# Side-chain swaps in a minibinder against a DinB superfamily protein

The target was a DinB superfamily protein from Actinomycetota, possibly a single domain of it. All structures and outcomes here were predicted by computer, and none was tested experimentally.

Target sequence: MTDLKDELWAALRAARSKIIGRLDGLSEYDLRRPLTPTGTNLLGLVKHLAGEEYGYLGESFGRPPVERPTWFRDDPYTEIDLWATPDETSDYILDAYRKACAHADSTIAELALDSRGRVAHWNQQETTLAALMIRMISETAAHGGHADIVRELIDGRVGDHDSAGAEHWQSRHAEIQTAAERFRDDDH

Starting design: GEEDEELIRNWLRFVGYVLKNGEERGYIIEFDELLKINDADTLDEILDVIRAFFKKHPQYDSEDL

The two are predicted to dock like this:
């Protein structure tokens, strides 16, 4: 039976790898531009997750980042972690994410699953490494799903292995639209 | 406890299933119900969320995902 910490750690690595893979081969413009009315964009997802890695799997255990990224602020109201500013290159943001993950990995390597920590702005309630690893996996996997949709909106790419091809999806898209049209008048 | 660890392993299997299905345009929308984990502070609270999820969706509590 594989150790539970190792299974959690492997799942976290898998979720991290998925979201990074969704940035492959895109221009700086496509990495940054908003794809939803509220501004969802790929580099913003990565910046946000870097902060989560440092916070949950670093600062919560008294292990602050050695080198803080430019968007790591104590003021959560800036929303600067939601998008890449012109002064932040994509290479800088990706390198900061890799460093955040390495920092989190050192925390995981050194501590037991029942090690106690505290998250800033929580009600002084202690939590554990296991709880924060599960939360980090959940956050990263969810944003991986968001990145899947954002990537499809940018260039139509579906994962790494779209064997069906563009003609298939164009036909299916039309079929879905046609089925929905039967209910258009129900919105009145 | 041992039951808690088994529940976590079942959840990890489901997360792996969700990640794999996104590679093939098989989005698992019920995963959003597990985002209530983000409202939980302790491991016990997290396990309650996961347990409720599998009770509602027993098809995802499977070794064959």
């Amino acid at each position: 039976m594989t150790d539970l910490k190792d299974e959690l750690w492997a799942a976290l690595r898998a979720a991290r790898s998925k979201i990074i893979g969704r940035l492959d081969g895109l221009s700086e413009y496509d990495l940054r531009r908003p794809l939803t009315p509220t501004g969802t964009n790929l580099l913003g997802l990565v910046k946000h997750l870097a902060g989560e890695e440092y916070g949950y799997l670093g600062e919560s255990f008294g292990r602050p980042p050695v080198e803080r990224p430019t968007w790591f602020r104590d003021d959560p109201y800036t929303e600067i972690d939601l998008w890449a500013t012109p002064d932040e290159t994509s290479d800088y943001i990706l390198d900061a994410y890799r460093k955040a993950c390495a920092h989190a990995d050192s925390t995981i390597a050194e501590l037991a699953l029942d090690s106690r920590g505290r998250v800033a702005h929580w009600n002084q309630q202690e939590t554990t490494l296991a709880a924060l690893m599960i939360r980090m996996i959940s956050e990263t996997a969810a944003h991986g799903g968001h990145a899947d949709i954002v990537r499809e909106l940018i260039d139509g790419r579906v994962g790494d292995h779209d064997s069906a091809g563009a003609e298939h999806w164009q036909s299916r898209h039309a079929e879905i639209q046609t089925a929905a049209e039967r209910f258009r008048d129900d919105d009145h | 406890g041992e039951e808690d660890e088994e529940l976590i392993r079942n959840w990890l299997r489901f997360v792996g299933y969700v990640l794999k299905n996104g590679e093939e345009r098989g989005y698992i929308i019920e995963f959003d119900e597990l985002l209530k984990i983000n409202d939980a502070d302790t491991l016990d609270e997290i396990l309650d969320v996961i347990r409720a999820f599998f009770k509602k969706h027993p098809q995802y509590d499977s070794e064959d995902l």

The 65-residue binder began with three helices touching a mostly helical site. On helix 1, Ile8, Trp11 and Leu12 covered a hydrophobic patch formed by target Leu4, Leu8, Ile134 and Ile137. Binder Arg9 made a salt bridge with target Glu7, and binder Leu19 lay against target Ala14, Ala15, Lys18 and Ala141.

On helix 2, binder Arg25 and Tyr27 engaged target Glu152, while Phe31 rested on target Ala141 and Ala142. The following loop made backbone hydrogen bonds with target Arg135 and Thr127, and helix 3 met target Ala131 and Ile134.

## Trial 1: L12K/L19F

L12K/L19F was computed to be strongly unfavorable relative to the starting design. The binder could no longer be placed reliably. Lysine put a charge where leucine had touched target Leu8, and phenylalanine may have been too bulky beside the target's alanines, but the pair could not separate these possibilities.

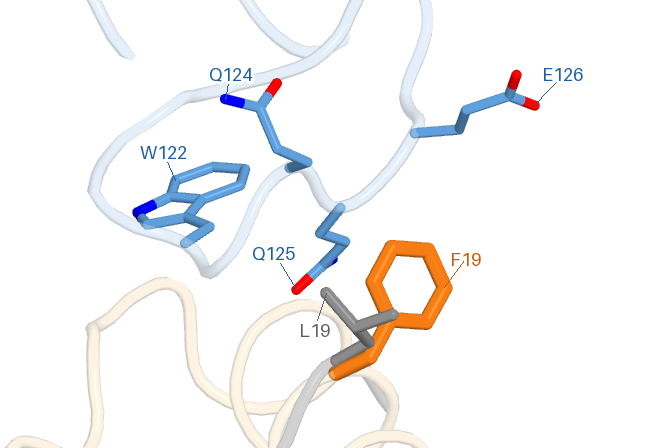
L19F, with the old binder laid onto the new pose, showing the old side chain in gray, the new in orange, and target Trp122, Gln124, Gln125 and Glu126 in blue. Only one of the repeated predictions is pictured each time, with dashes for its possible hydrogen bonds; the text counts only contacts that most of the models share.

## Trial 2: G22P/E23D

G22P/E23D, in helix 2, was predicted to be harmless but no improvement. Binder Glu23 had sat near the like charge of target Asp160, whereas Asp23 hydrogen-bonded to target Ser163. Pro22, like the glycine, only grazed the target. Any benefit may have been offset as binder Arg25 left target Val158 and Tyr27 lost its hydrogen bond.

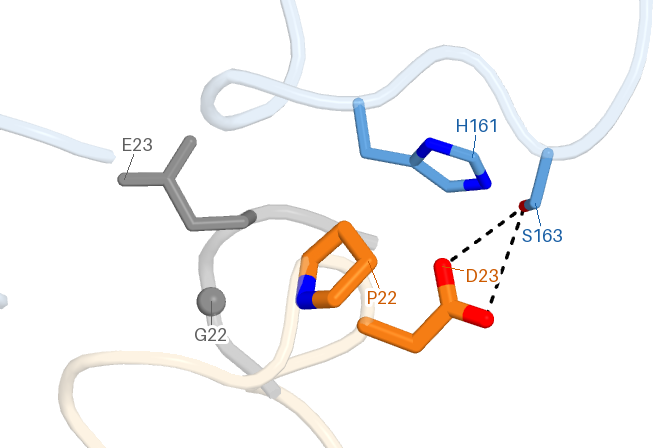
G22P/E23D with target His161 and Ser163, the old binder overlaid on the new pose.

## Trial 3: E23Q/N38P

With E23Q/N38P, the modelled interaction stayed about the same. Gln23 removed the negative charge near target Asp160. Binder Pro38 gave up asparagine's contacts with target Glu139 but kept the backbone hydrogen bond to target Arg135, suggesting that the asparagine side chain was dispensable.

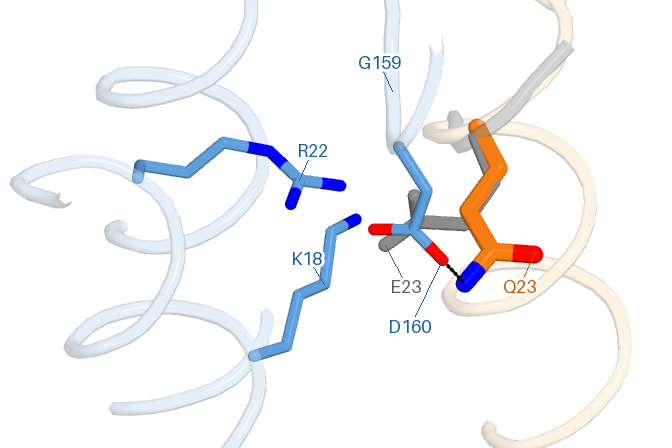
E23Q beside target Lys18, Arg22, Gly159 and Asp160.

## Trial 4: N38D

N38D was computed to be neutral. The aspartate, on binder helix 2, kept the backbone bond to target Arg135 and added a salt bridge with it. It also replaced a hydrogen bond to target Glu139 with a close approach of like charges, so attraction and repulsion may have cancelled.

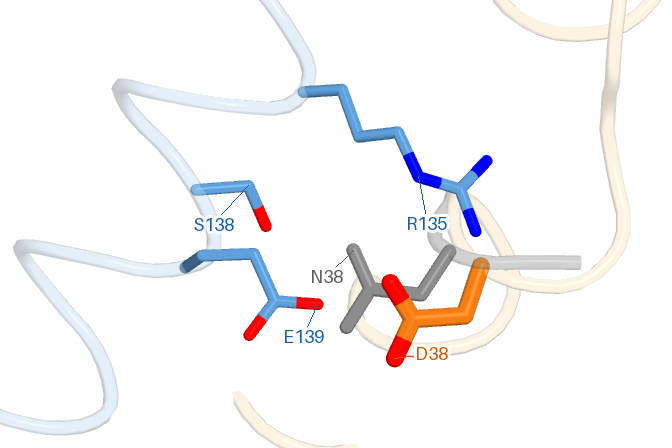
N38D with target Arg135, Ser138 and Glu139.

## Trial 5: L35V

L35V was expected neither to help nor to hurt. Binder Leu35, on helix 2, had only brushed target Ser138 and Ala142, and the shorter valine brushed just Ser138. There was probably little packing to lose at this position.

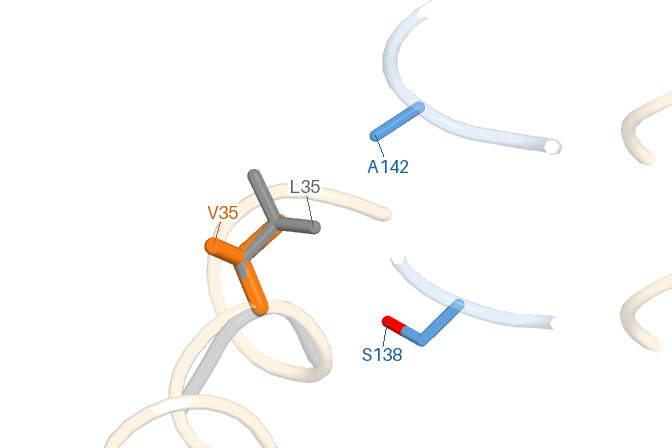
L35V near target Ser138 and Ala142.

## Trial 6: Y27H/A40Q

Y27H/A40Q was predicted to be very harmful. No dependable bound arrangement emerged. Binder Tyr27 had contacted target Asp148 and Glu152, and loop residue Ala40 had made a backbone bond to target Arg135. Since the tyrosine's hydrogen bond had disappeared harmlessly before, the altered ring or a crowded loop seemed likelier causes.

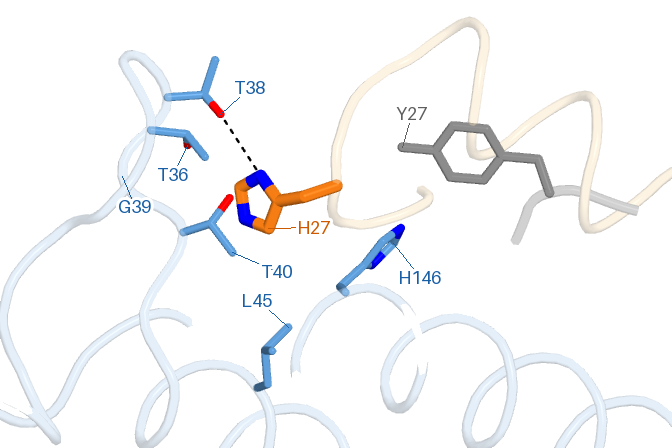
Y27H with target Thr36, Thr38, Gly39, Thr40, Leu45 and His146, the old binder overlaid on the new pose.

## Trial 7: W11F/I37V

W11F/I37V left the modelled interaction essentially unchanged. Binder Phe11 still lay against target Ile134 and Ile137, though it lost tryptophan's contact with Ser138. Binder Val37 no longer reached target Ile134. A smaller aromatic ring apparently covered the two isoleucines adequately in this setting.

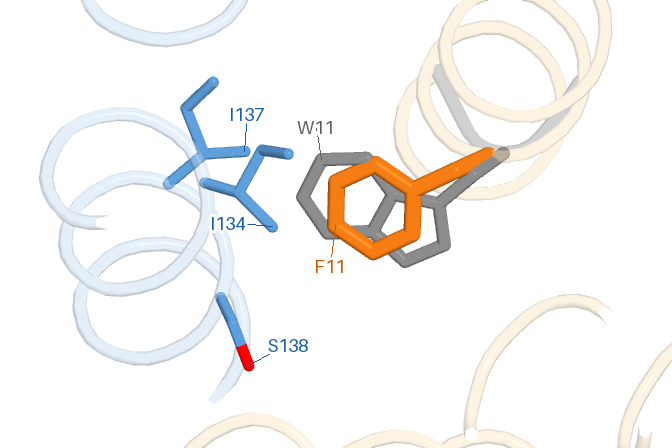
W11F against target Ile134, Ile137 and Ser138.

## Trial 8: I28F

I28F was computed to be favorable, and this design became the running best. Neither side chain at this helix 2 position touched the target consistently, so direct contact did not explain the gain. Binder Val15 gained packing against target Ile137, Phe31 moved from target Ala141 and Ala142 to Gly145, and Tyr27 lost its bond to target Glu152. The larger ring may have adjusted how the helices sat.

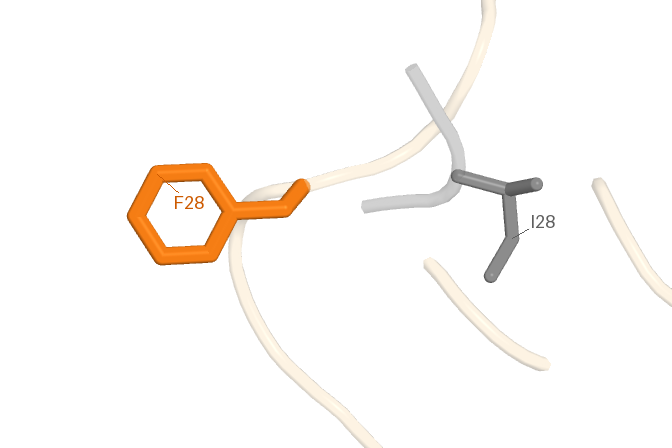
I28F, the old binder overlaid on the new pose, with no target residue near enough to draw.

## Trial 9: L12H/G22R

With L12H/G22R, the modelled interaction got much weaker than in the running best. The binder's placement became uncertain. Histidine brought a polar ring where leucine had lain against target Glu7 and Leu8, while arginine added bulk where glycine had skimmed target Asp148, Val158 and Gly159. Either could have disrupted the fit.

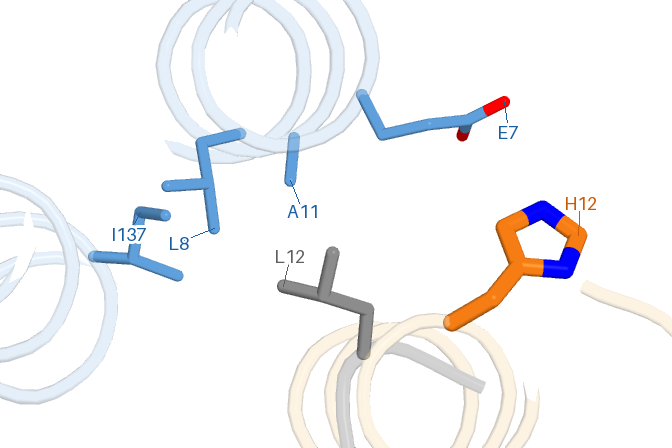
L12H with target Glu7, Leu8, Ala11 and Ile137.

## Trial 10: V15M/Y27G

V15M/Y27G was expected to hurt. Binder Val15 had packed against target Ile137, which the longer methionine only grazed. Neither residue at position 27 held a steady target contact, but glycine's flexibility may have destabilized helix 2. Binder Phe31 also slipped back to target Ala141 and Ala142.

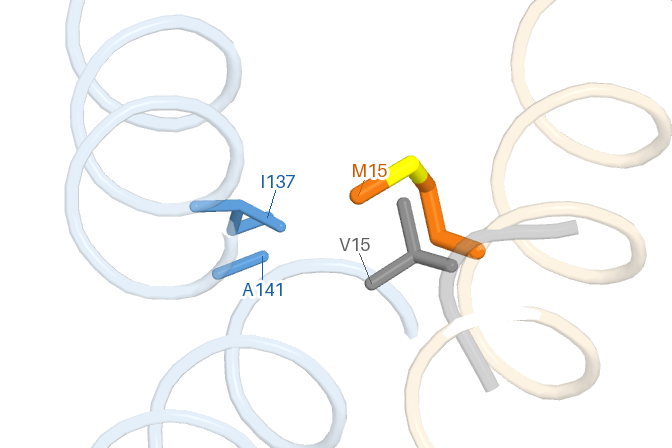
V15M beside target Ile137 and Ala141.

## Trial 11: F31L/I46F

The pair F31L/I46F was computed to be unfavorable. Binder Leu31 kept contact with target Gly145 but lost Ile149. On helix 3, Phe46 kept target Ile134 but lost Ala131. Both swaps preserved hydrophobicity, so a poorer match in shape at either site was a plausible cause.

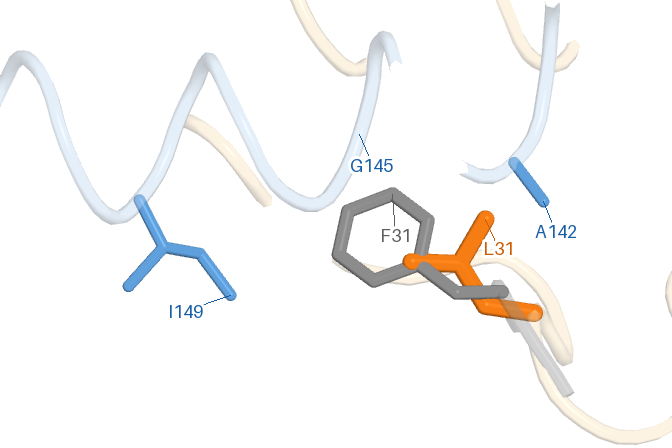
F31L with target Ala142, Gly145 and Ile149.

## Trial 12: D41R/D61N

D41R/D61N was predicted to be helpful, and both loop swaps joined I28F in the running best. Binder Arg41 retained aspartate's contact with target Trp122 and the backbone bond to Thr127, adding packing and a hydrogen bond with target Gln125. Binder Asp32 also gained a hydrogen bond to target His146. Position 61 had no lasting target contact, making arginine's reach the likelier explanation, although neither swap was tried alone.

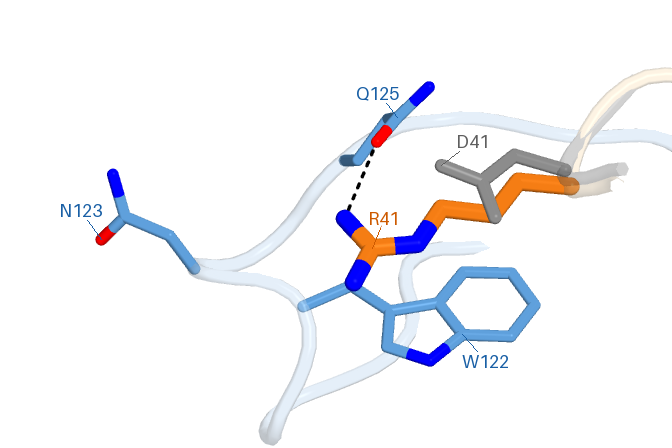
D41R with target Trp122, Asn123 and Gln125.

## Trial 13: A52S

A52S was predicted to be harmless, and the running best stood. Neither alanine nor serine at this helix 3 position made steady contact with the target, which probably explained why the added hydroxyl mattered so little.

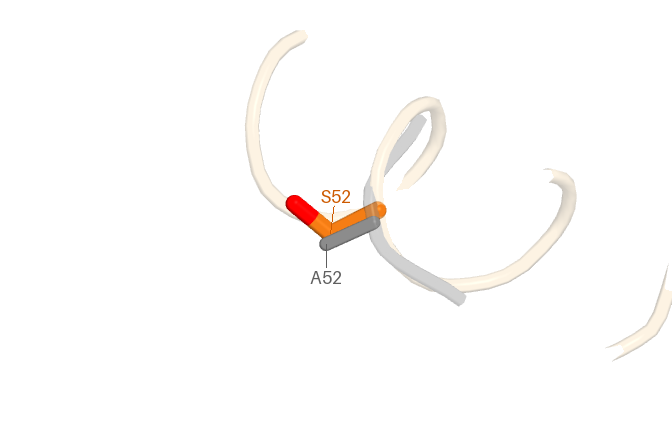
A52S, with no target residue near enough to draw.

## Trial 14: E23H/F31R

E23H/F31R made no appreciable difference to the modelled interaction. Binder His23 removed the like-charge pairing with target Asp160. Binder Arg31 lost phenylalanine's packing against target Gly145, His146 and Ile149, merely brushing Ala142. Relief of repulsion may have balanced the lost packing, though removing that charge had brought no net gain in trial 3.

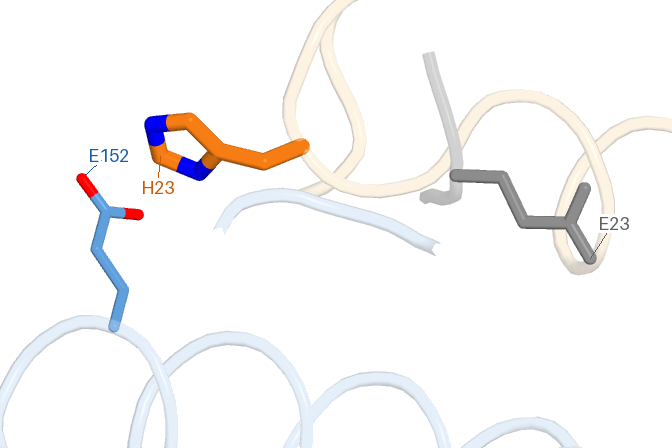
E23H with target Glu152, the old binder overlaid on the new pose.

## Trial 15: V18K/F31S

The modelled interaction got weaker with V18K/F31S. Binder Ser31 kept none of phenylalanine's steady contacts, and binder Asp32 and Leu34 lost theirs with target His146 and Ser138. The binder's new Lys18, like the valine, only grazed the target's own Lys18. Similar contact losses had been tolerated in trial 14, so the nearby positive charges or serine's lower helix propensity may have contributed.

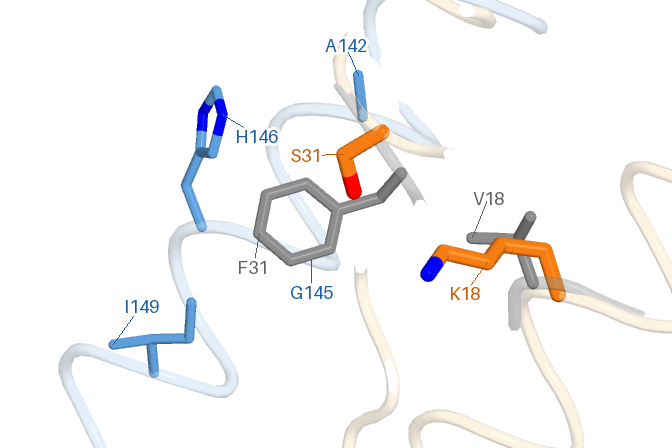
V18K/F31S with target Ala142, Gly145, His146 and Ile149.

## Trial 16: G22P/T42I

G22P/T42I was computed to be favorable, and both swaps entered the running best. Binder Ile42 packed against target Thr127, where threonine had only skimmed the strand, while Pro22 remained peripheral. The binder shifted: Trp11 traded a hydrogen bond to target Ser138 for packing against Ile134 and Ile137, and Glu23 reached target Trp169, although Leu12 and Leu19 shed some contact. Better loop packing, a stiffer backbone at proline, or both could have been responsible.

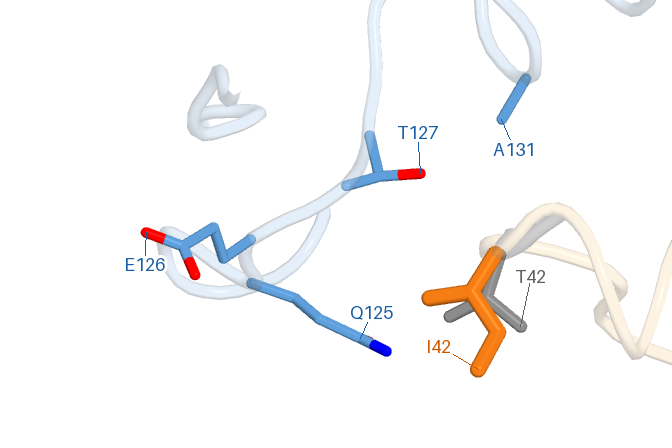
T42I with target Gln125, Glu126, Thr127 and Ala131.

## Trial 17: W11F/R25S

W11F/R25S was expected to hurt badly. The binder shifted, and Ser25 lost arginine's salt bridge with target Glu152 and its close packing along Gly145, Asp148 and Ile149. Binder Phe11 held target Ile134 but lost Ile137. The tolerance of W11F in trial 7 pointed toward the missing arginine, though tryptophan may have mattered more in this arrangement.

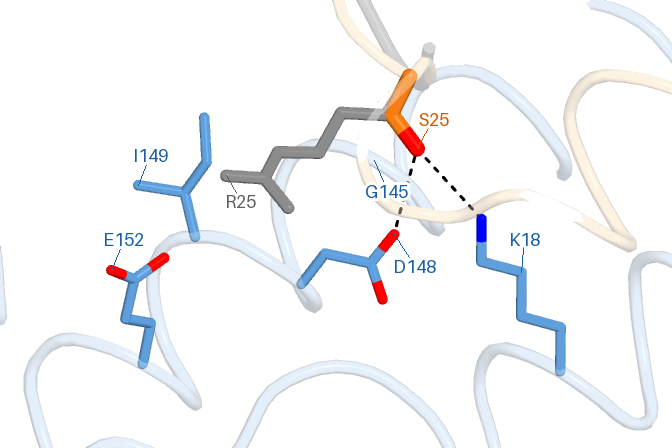
R25S with target Lys18, Gly145, Asp148, Ile149 and Glu152.

## Trial 18: L12K

On its own, L12K was predicted to be severely harmful. Binder Leu12 had rested against target Glu7 and Leu8, and with lysine no reliable placement was found. Burying a charge at this hydrophobic patch probably cost more than the nearby glutamate could repay. This swap could also have accounted for trial 1, leaving the effect of L19F unresolved.

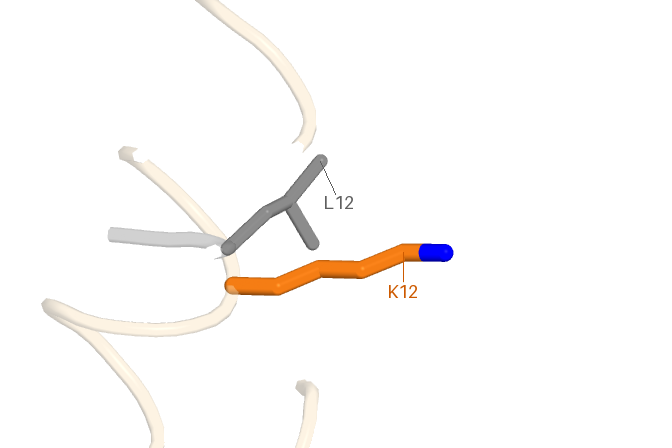
L12K, the old binder overlaid on the new pose, with no target residue near enough to draw.

## The final design

The overall best came from trial 16 and carried G22P/I28F/D41R/T42I/D61N. It was computed to be far more favorable than the start, with a confidently predicted interface.

Final sequence: GEEDEELIRNWLRFVGYVLKNPEERGYFIEFDELLKINDARILDEILDVIRAFFKKHPQYNSEDL

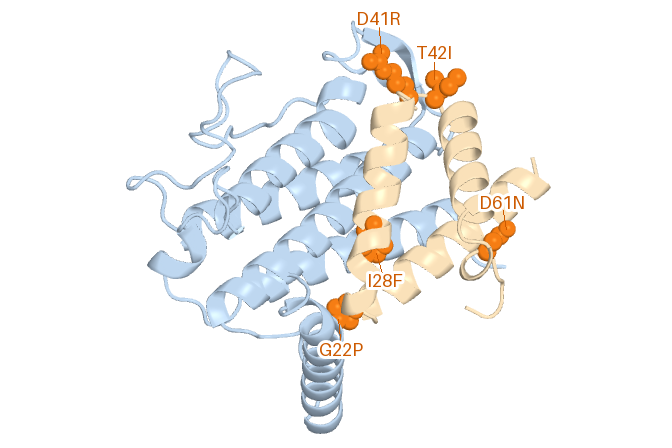
The final complex, with the target in pale blue, the binder in pale orange and the side chains that differ from the start as orange spheres.

## What this target wants from a binder

The predictions favored a hydrophobic face on helix 1, with binder Ile8, Trp11, Leu12 and Val15 covering target Leu4, Leu8, Ile134 and Ile137. Binder Leu19 extended that face, and Leu43 and Ile46 packed around target Ala131. Long, positive side chains at binder positions 9 and 25 paired with target Glu7 and Glu152.

In the loop, the favored design combined backbone hydrogen bonds with a long polar side chain at 41 and a branched hydrophobic one at 42, facing target Gln125 and Thr127. On helix 2, it had proline at 22 and aromatic rings at 28 and 31, which ended up against target Ala141 and Ser138. Binder positions 23, 35, 37, 38 and 52 tolerated the swaps tried.

The clearest thing to avoid was lysine at binder position 12, and probably other polar residues there. On the less certain evidence of paired swaps, the predictions also favored keeping Arg25, Tyr27 and a large side chain at 31, and avoiding extra bulk at 15, 40 and 46.